Reshaping a minibinder against an IraD/Gp25-like domain

A valine on one of the target's strands offers its backbone for hydrogen bonding, next to a helix bearing both nonpolar and charged side chains. The target is an IraD/Gp25-like domain-containing protein from Pseudomonadota, possibly a single domain of it. All structures and binding outcomes here come from computation, and none has been measured.

Target sequence: MTRLTDISSIHWQPALNQPDVVEAEADISQSIRVILTTPKGSVPHRPQFGSNLHRYLDQPIDRALPQLVRETTEAIRDWEPRCTLIKVLPVAEGATMRIKVWWKLADGIQHETEVRL

Starting binder, 71 residues: SNEMEIDRDNGDYVVIRVKEPNEPPYYLPYPKDEVSDEALEKLEELYEERDNLSADELSERIEEIMERYPQ

In silico complex, binder last:
């Protein structure tokens, strides 16, 4: 049975499929990457934007872990308020570092973002 | 056995570390002013059960505690 309401539901699928949520997920993920990879003081007219993670890249990860967790948390909470940060995993990778973060929106669905520094 | 550690001395945050054997740990940070005394009590109870839960189950329980017992 094909009803007008069924056709309207199909045309309303962008709202039901929530393309704004999918676009928000990708947008938030990219925002987090930008926040964590941008040194504070490096953006003209926005000197507080970004993070101080770069200060810890030349230290052994075990010694830097508390600062890495705190700085990641502060930067995301300060500059990406649309999401709730759930957990953080800093990982040393040779001369570089990866930070994996898990976050969610009001729907409670967990997302992952990985950042190379 | 699984490890769960509650670090109350990381700046303005309470940070909970969760680790399974042979896996990297991950860290659940919560602003101190959002962590109620009741939530801390429930986290201590969860700590006593940590060996019966996977790291993912611990993380879910930690999130539930923080949502159920807000400041």
């Amino acid at each position: 049975m094909t009803r007008l309401t069924d056709i309207s539901s199909i045309h309303w699928q962008p709202a039901l499929n929530q393309p704004d949520v999918v676009e928000a997920e990708a947008d938030i993920s990219q925002s987090i990457r930008v926040i964590l990879t941008t040194p504070k003081g490096s953006v003209p007219h926005r000197p507080q934007f970004g993070s101080n993670l770069h200060r810890y890249l030349d230290q052994p990860i075990d010694r830097a872990l508390p600062q890495l967790v705190r700085e990641t948390t502060e930067a995301i909470r300060d500059w990406e308020p649309r999401c709730t940060l759930i957990k953080v995993l800093p990982v040393a990778e040779g001369a570089t570092m990866r930070i994996k973060v898990w976050w969610k929106l009001a729907d409670g669905i967990q997302h992952e973002t990985e950042v190379r520094l | 056995s699984n490890e769960m550690e509650i670090d109350r001395d990381n700046g303005d945050y309470v940070v909970i570390r969760v680790k399974e054997p042979n896996e990297p740990p991950y860290y659940l940070p919560y602003p101190k002013d959002e962590v109620s005394d009741e939530a801390l009590e429930k986290l201590e109870e969860l700590y006593e059960e940590r060996d019966n839960l996977s790291a993912d189950e611990l993380s879910e329980r930690i999130e539930e505690i923080m949502e159920r017992y807000p400041q």

The binder's third strand meets that valine, V88, through a backbone hydrogen bond from Y27. Its second strand faces the target helix running through P66 to R77, and its second helix approaches target I86 and K104. Each variant is built on the template, meaning the best design so far, and compared with it. Substitutions are always in the binder.

The first variant combines P25A, in a loop grazing target L89, with S59E, on the second helix just within reach of target K87. Predicted affinity increases, and this becomes the template. A25 remains marginal, while E59 lies against K87 and forms a salt bridge, although both bridges to target K104 disappear. The new charge pair is a plausible cause, but neither substitution is isolated.

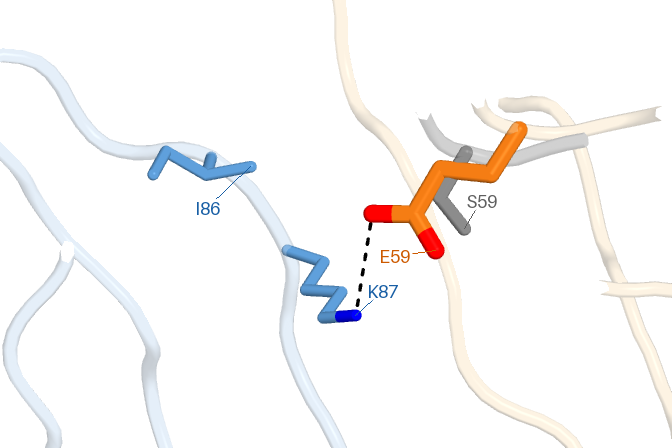
S59E beside target I86 and K87, with the old side chain gray, the new one orange and target residues blue. Dashes in these pictures mark polar contacts in a single prediction; the discussion ignores those that don't recur across predictions.

Next come N10Y and K42E. Loop residue N10 touches target P66 and hydrogen-bonds to its backbone, while K42, on the first helix, has no stable target contact. The variant scores far below the template and is dropped. The model cannot place it reliably, so there are no contacts to explain the loss.

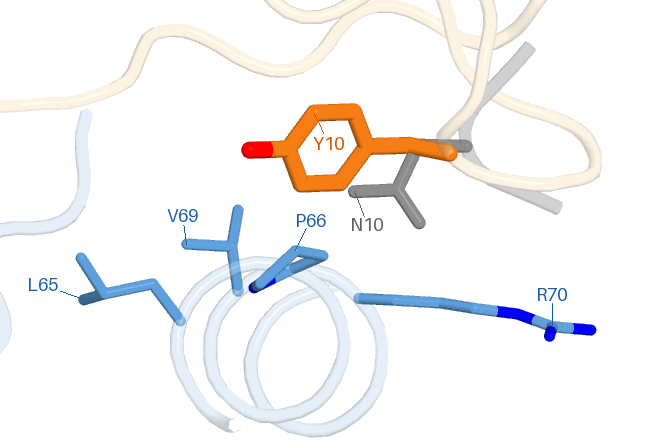
N10Y with target L65, P66, V69 and R70.

V15W enlarges a second-strand residue resting on target V69, and E63I replaces a helical glutamate that brushes target I86. This variant is more likely to bind, by the model, and both substitutions are kept. W15 spans target V69, R70 and T73, I63 stays peripheral, and binder E67 regains its bridge to K104. Broader coverage of the helix may help, though I63 could contribute too.

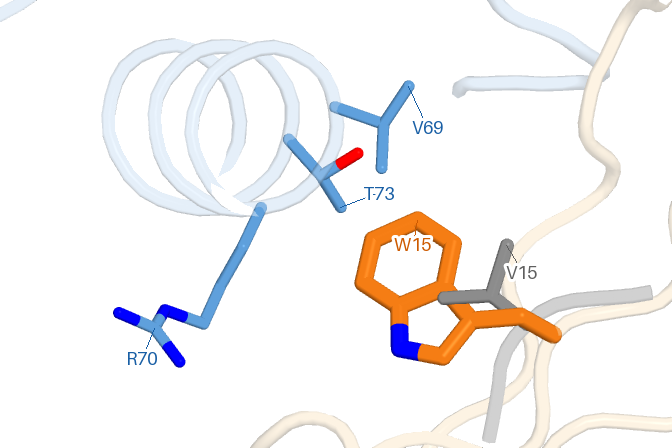
V15W with target V69, R70 and T73.

Y13Q and W15S replace two aromatics on the second strand. Y13 touches target T73 and hydrogen-bonds to R77, while W15 covers V69, R70 and T73. Predicted affinity decreases, so the template stands. Q13 still reaches T73, but S15 scarcely meets V69, suggesting that these smaller, polar side chains bury too little of the helix.

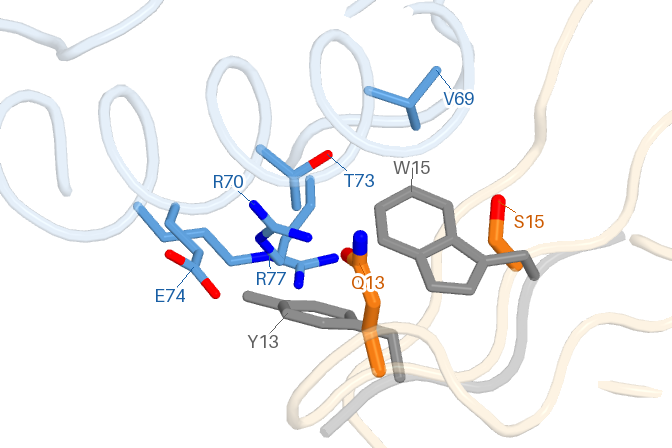
Y13Q and W15S with target V69, R70, T73, E74 and R77.

W15L alone changes the tryptophan lying across target V69, R70 and T73. It scores above the template and replaces it. L15 sits against target P66 and V69, and neighboring Y13 recovers contact with target R70 and E74, though N10 and Y13 lose their hydrogen bonds. Leucine probably fits this nonpolar patch while leaving the tyrosine more room.

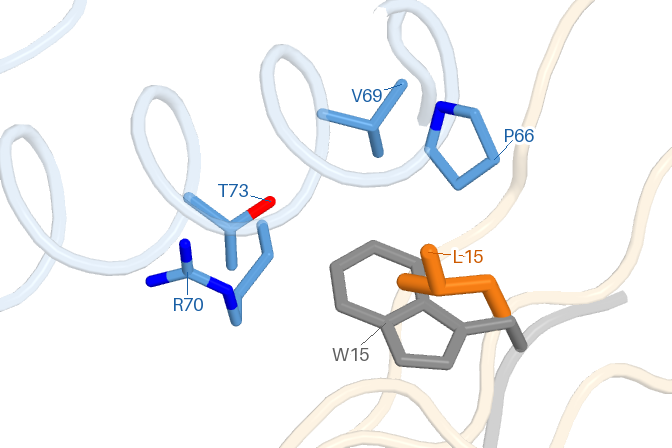
W15L with target P66, V69, R70 and T73.

Y26F removes the hydroxyl from a third-strand ring lying on target K87 and L89, while D56E lengthens a second-helix residue with no lasting target contact. Predicted affinity is about unchanged, and neither is kept. F26 makes the same contacts, and E56 remains off the interface.

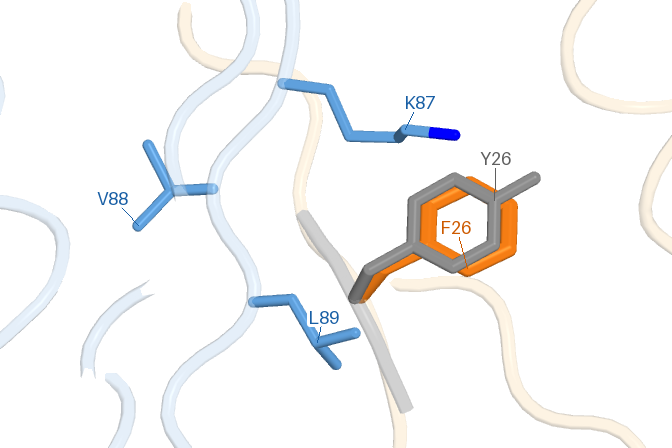
Y26F with target K87, V88 and L89.

N10Y returns with I16V. Here N10 simply rests on target P66, and I16, on the second strand, has no regular partner in the target. The variant scores level with the template, which stays. Y10 extends over P66, Q67 and R70, while V16 remains uninvolved, so the wider contact brings no evident benefit.

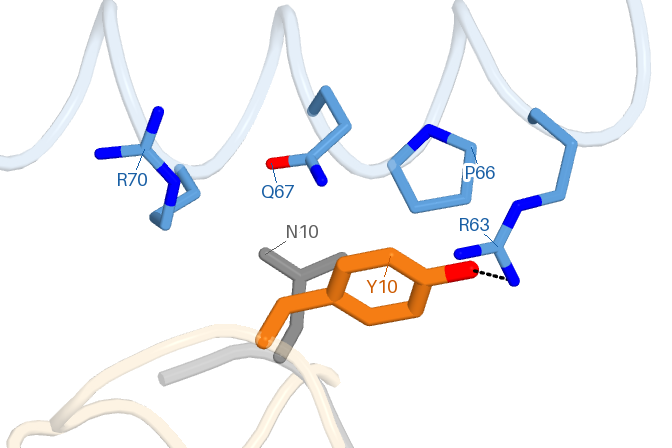
N10Y with target R63, P66, Q67 and R70.

Y13I, paired with Y26F, replaces a ring spanning target R70, T73, E74 and R77; Y26 lies on K87 and L89. By the model, binding is about as likely as before, and the template is retained. I13 keeps T73 and E74, F26 keeps its partners, and binder E34 loses its salt bridge to R77. A branched hydrophobe apparently supplies enough packing at position 13.

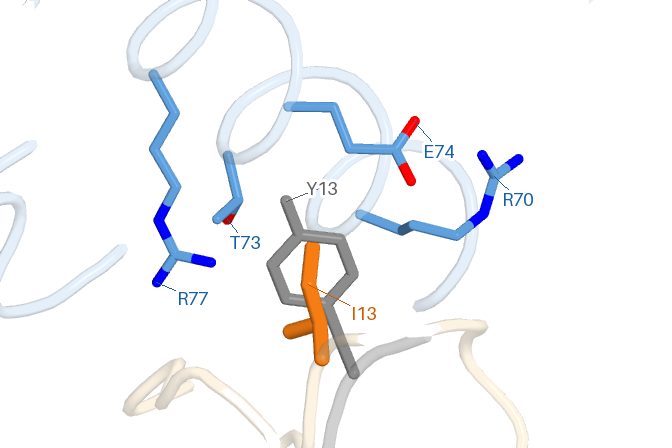
Y13I with target R70, T73, E74 and R77.

Another variant joins Y26F, over target K87 and L89, to D33E, at a loop position with no consistent target contact. Predicted affinity holds steady, and the pair is set aside. The ring's contacts persist, and E33 only skims target R77, probably too lightly to matter.

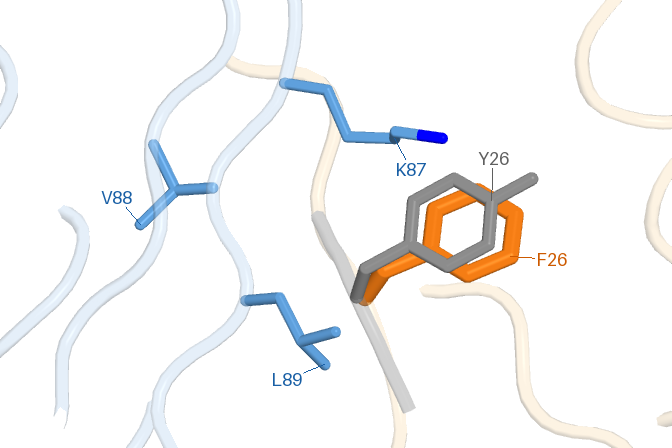
Y26F beside target K87, V88 and L89.

N10Y is then made alone, replacing the asparagine against target P66. It scores about the same as the template and is not adopted. Y10 again covers P66, Q67 and R70. This tolerance casts suspicion on K42E for the earlier large loss, although the template was different then.

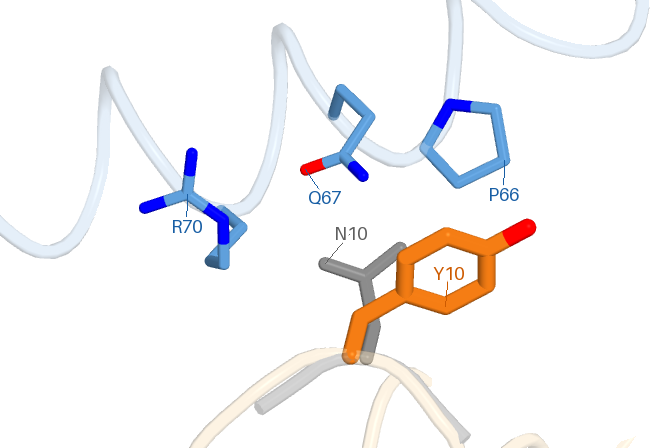
N10Y beside target P66, Q67 and R70.

N10Y with D56E alters the same P66 contact along with the helical aspartate outside the interface. Predicted affinity hardly moves, leaving the template in place. Y10 adds target Q67 and R70 as before, and E56 finds no partner.

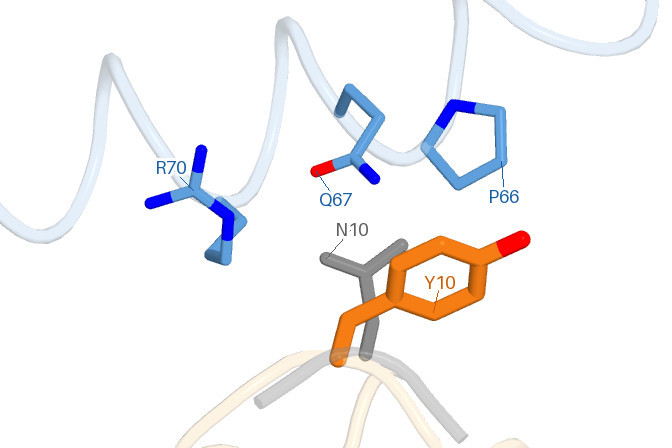
Target P66, Q67 and R70 around N10Y.

Y27P and E67D follow. Y27 nestles against target L65, V69 and P90 and makes the backbone hydrogen bond with V88, while E67 pairs with target K104. The variant is far less likely to bind, by the model, and is discarded. No dependable bound arrangement emerges. Proline lacks an amide hydrogen, distorts strands and removes the aromatic ring, making it the likelier culprit, but the shorter D67 may share responsibility.

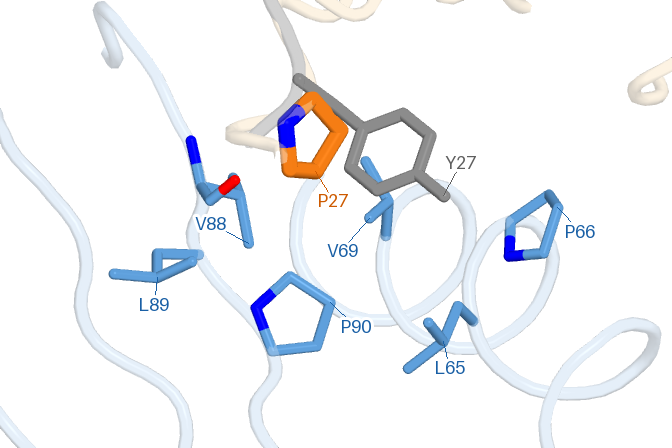
Y27P laid onto the template's pose, with target L65, P66, V69, V88, L89 and P90.

E34W replaces the loop glutamate that forms a salt bridge with target R77. Predicted affinity decreases, and E34 stays. Tryptophan does lie against the arginine, but that packing apparently fails to make up for the lost charge pair.

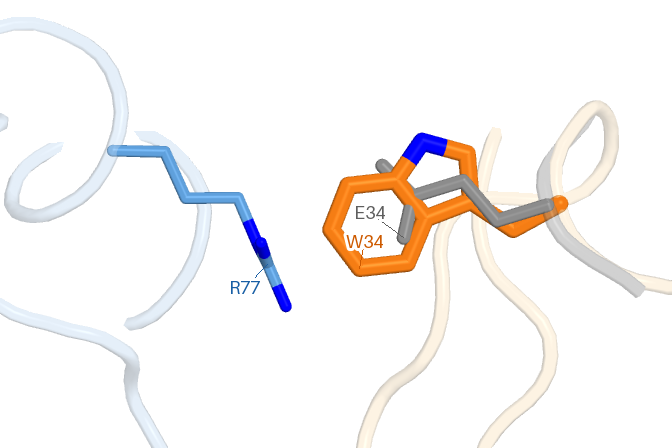
E34W with target R77.

N22G changes a loop residue without a stable target contact, and A25P restores the original proline where alanine grazes target L89 and P90. The result scores on a par with the template and is not carried forward. G22 remains uninvolved, and P25 meets target L65. This apparent indifference at position 25 points toward S59E as the source of the first gain, without proving it.

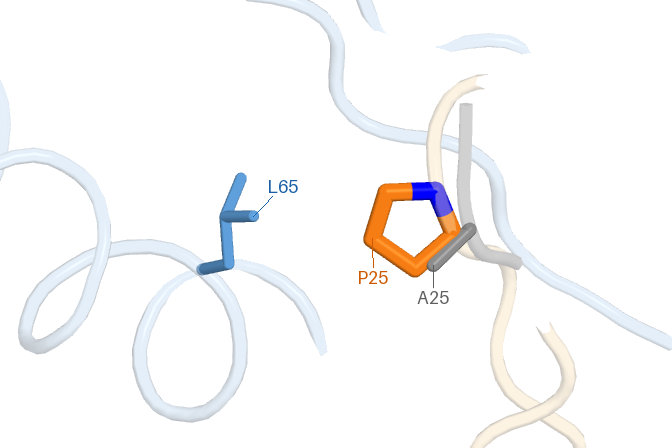
A25P with target L65.

Y26F on its own trims the tyrosine against target K87 and L89. Predicted affinity is essentially the same, so the template remains. Phenylalanine preserves both contacts, implying that the hydroxyl contributes little.

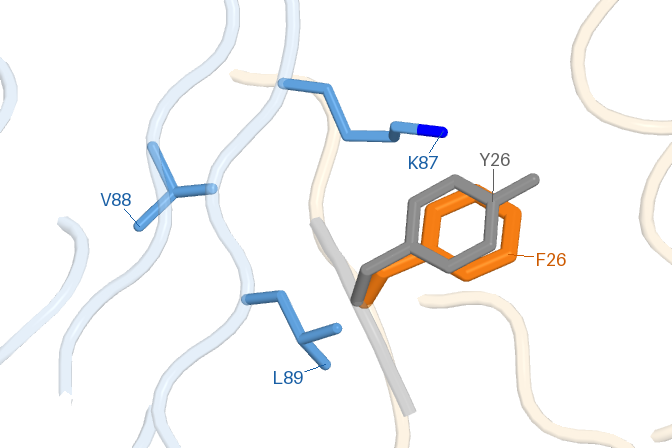
Target K87, V88 and L89 around Y26F.

Y26W enlarges that ring over K87 and L89, alongside S1G at the N-terminus, which has no persistent target contact. The model finds this variant about equally likely to bind, and the template is unchanged. W26 keeps the same partners, G1 has none, and binder P24 loses contact with L89. This surface seems to accept aromatics of different sizes.

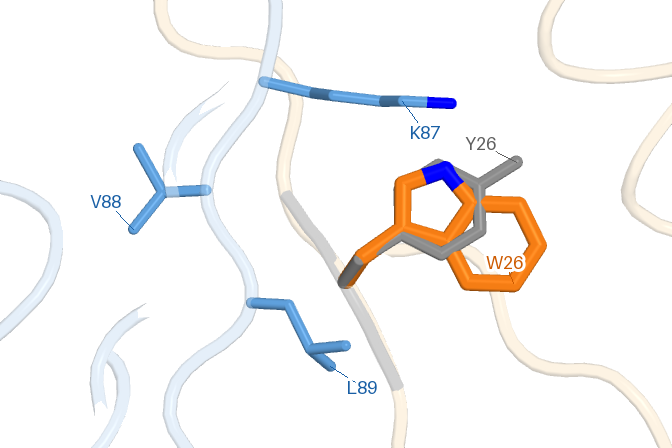
Y26W with target K87, V88 and L89.

The best design overall is the template produced by W15L. It carries V15L, P25A, S59E and E63I relative to the start, scores far above it, and has a confidently predicted interface.

Final sequence: SNEMEIDRDNGDYVLIRVKEPNEPAYYLPYPKDEVSDEALEKLEELYEERDNLSADELEERIIEIMERYPQ

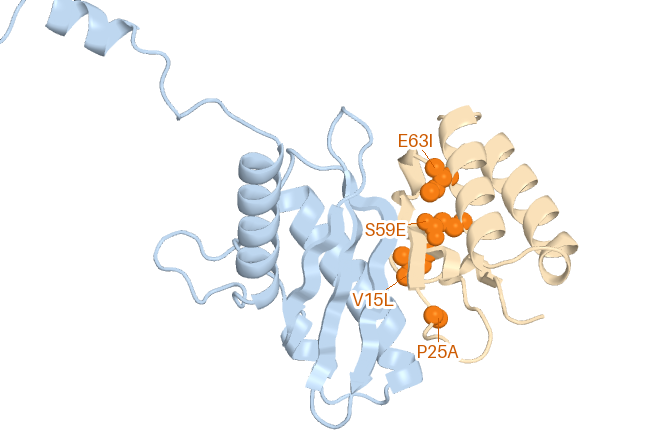
The final complex, with the target pale blue, the binder pale orange and side chains that differ from the start as orange spheres.

The predictions favor a binder strand that pairs with target V88, with Y27 against L65, V69 and P90 and an aromatic at position 26 over K87 and L89. Facing the target helix, they prefer leucine at position 15 and accept tyrosine or isoleucine at 13. Around this core, the favored design sets acidic side chains against the target's basic ones: E34 with R77, E59 with K87 and E67 with K104, although only E34 is probed alone. Extra bulk at positions 10 and 26 brings no predicted gain. The model argues against trading E34 for tryptophan and, on the less certain evidence of paired substitutions, against smaller polar residues at 13 and 15, proline at 27 and charge reversal at 42.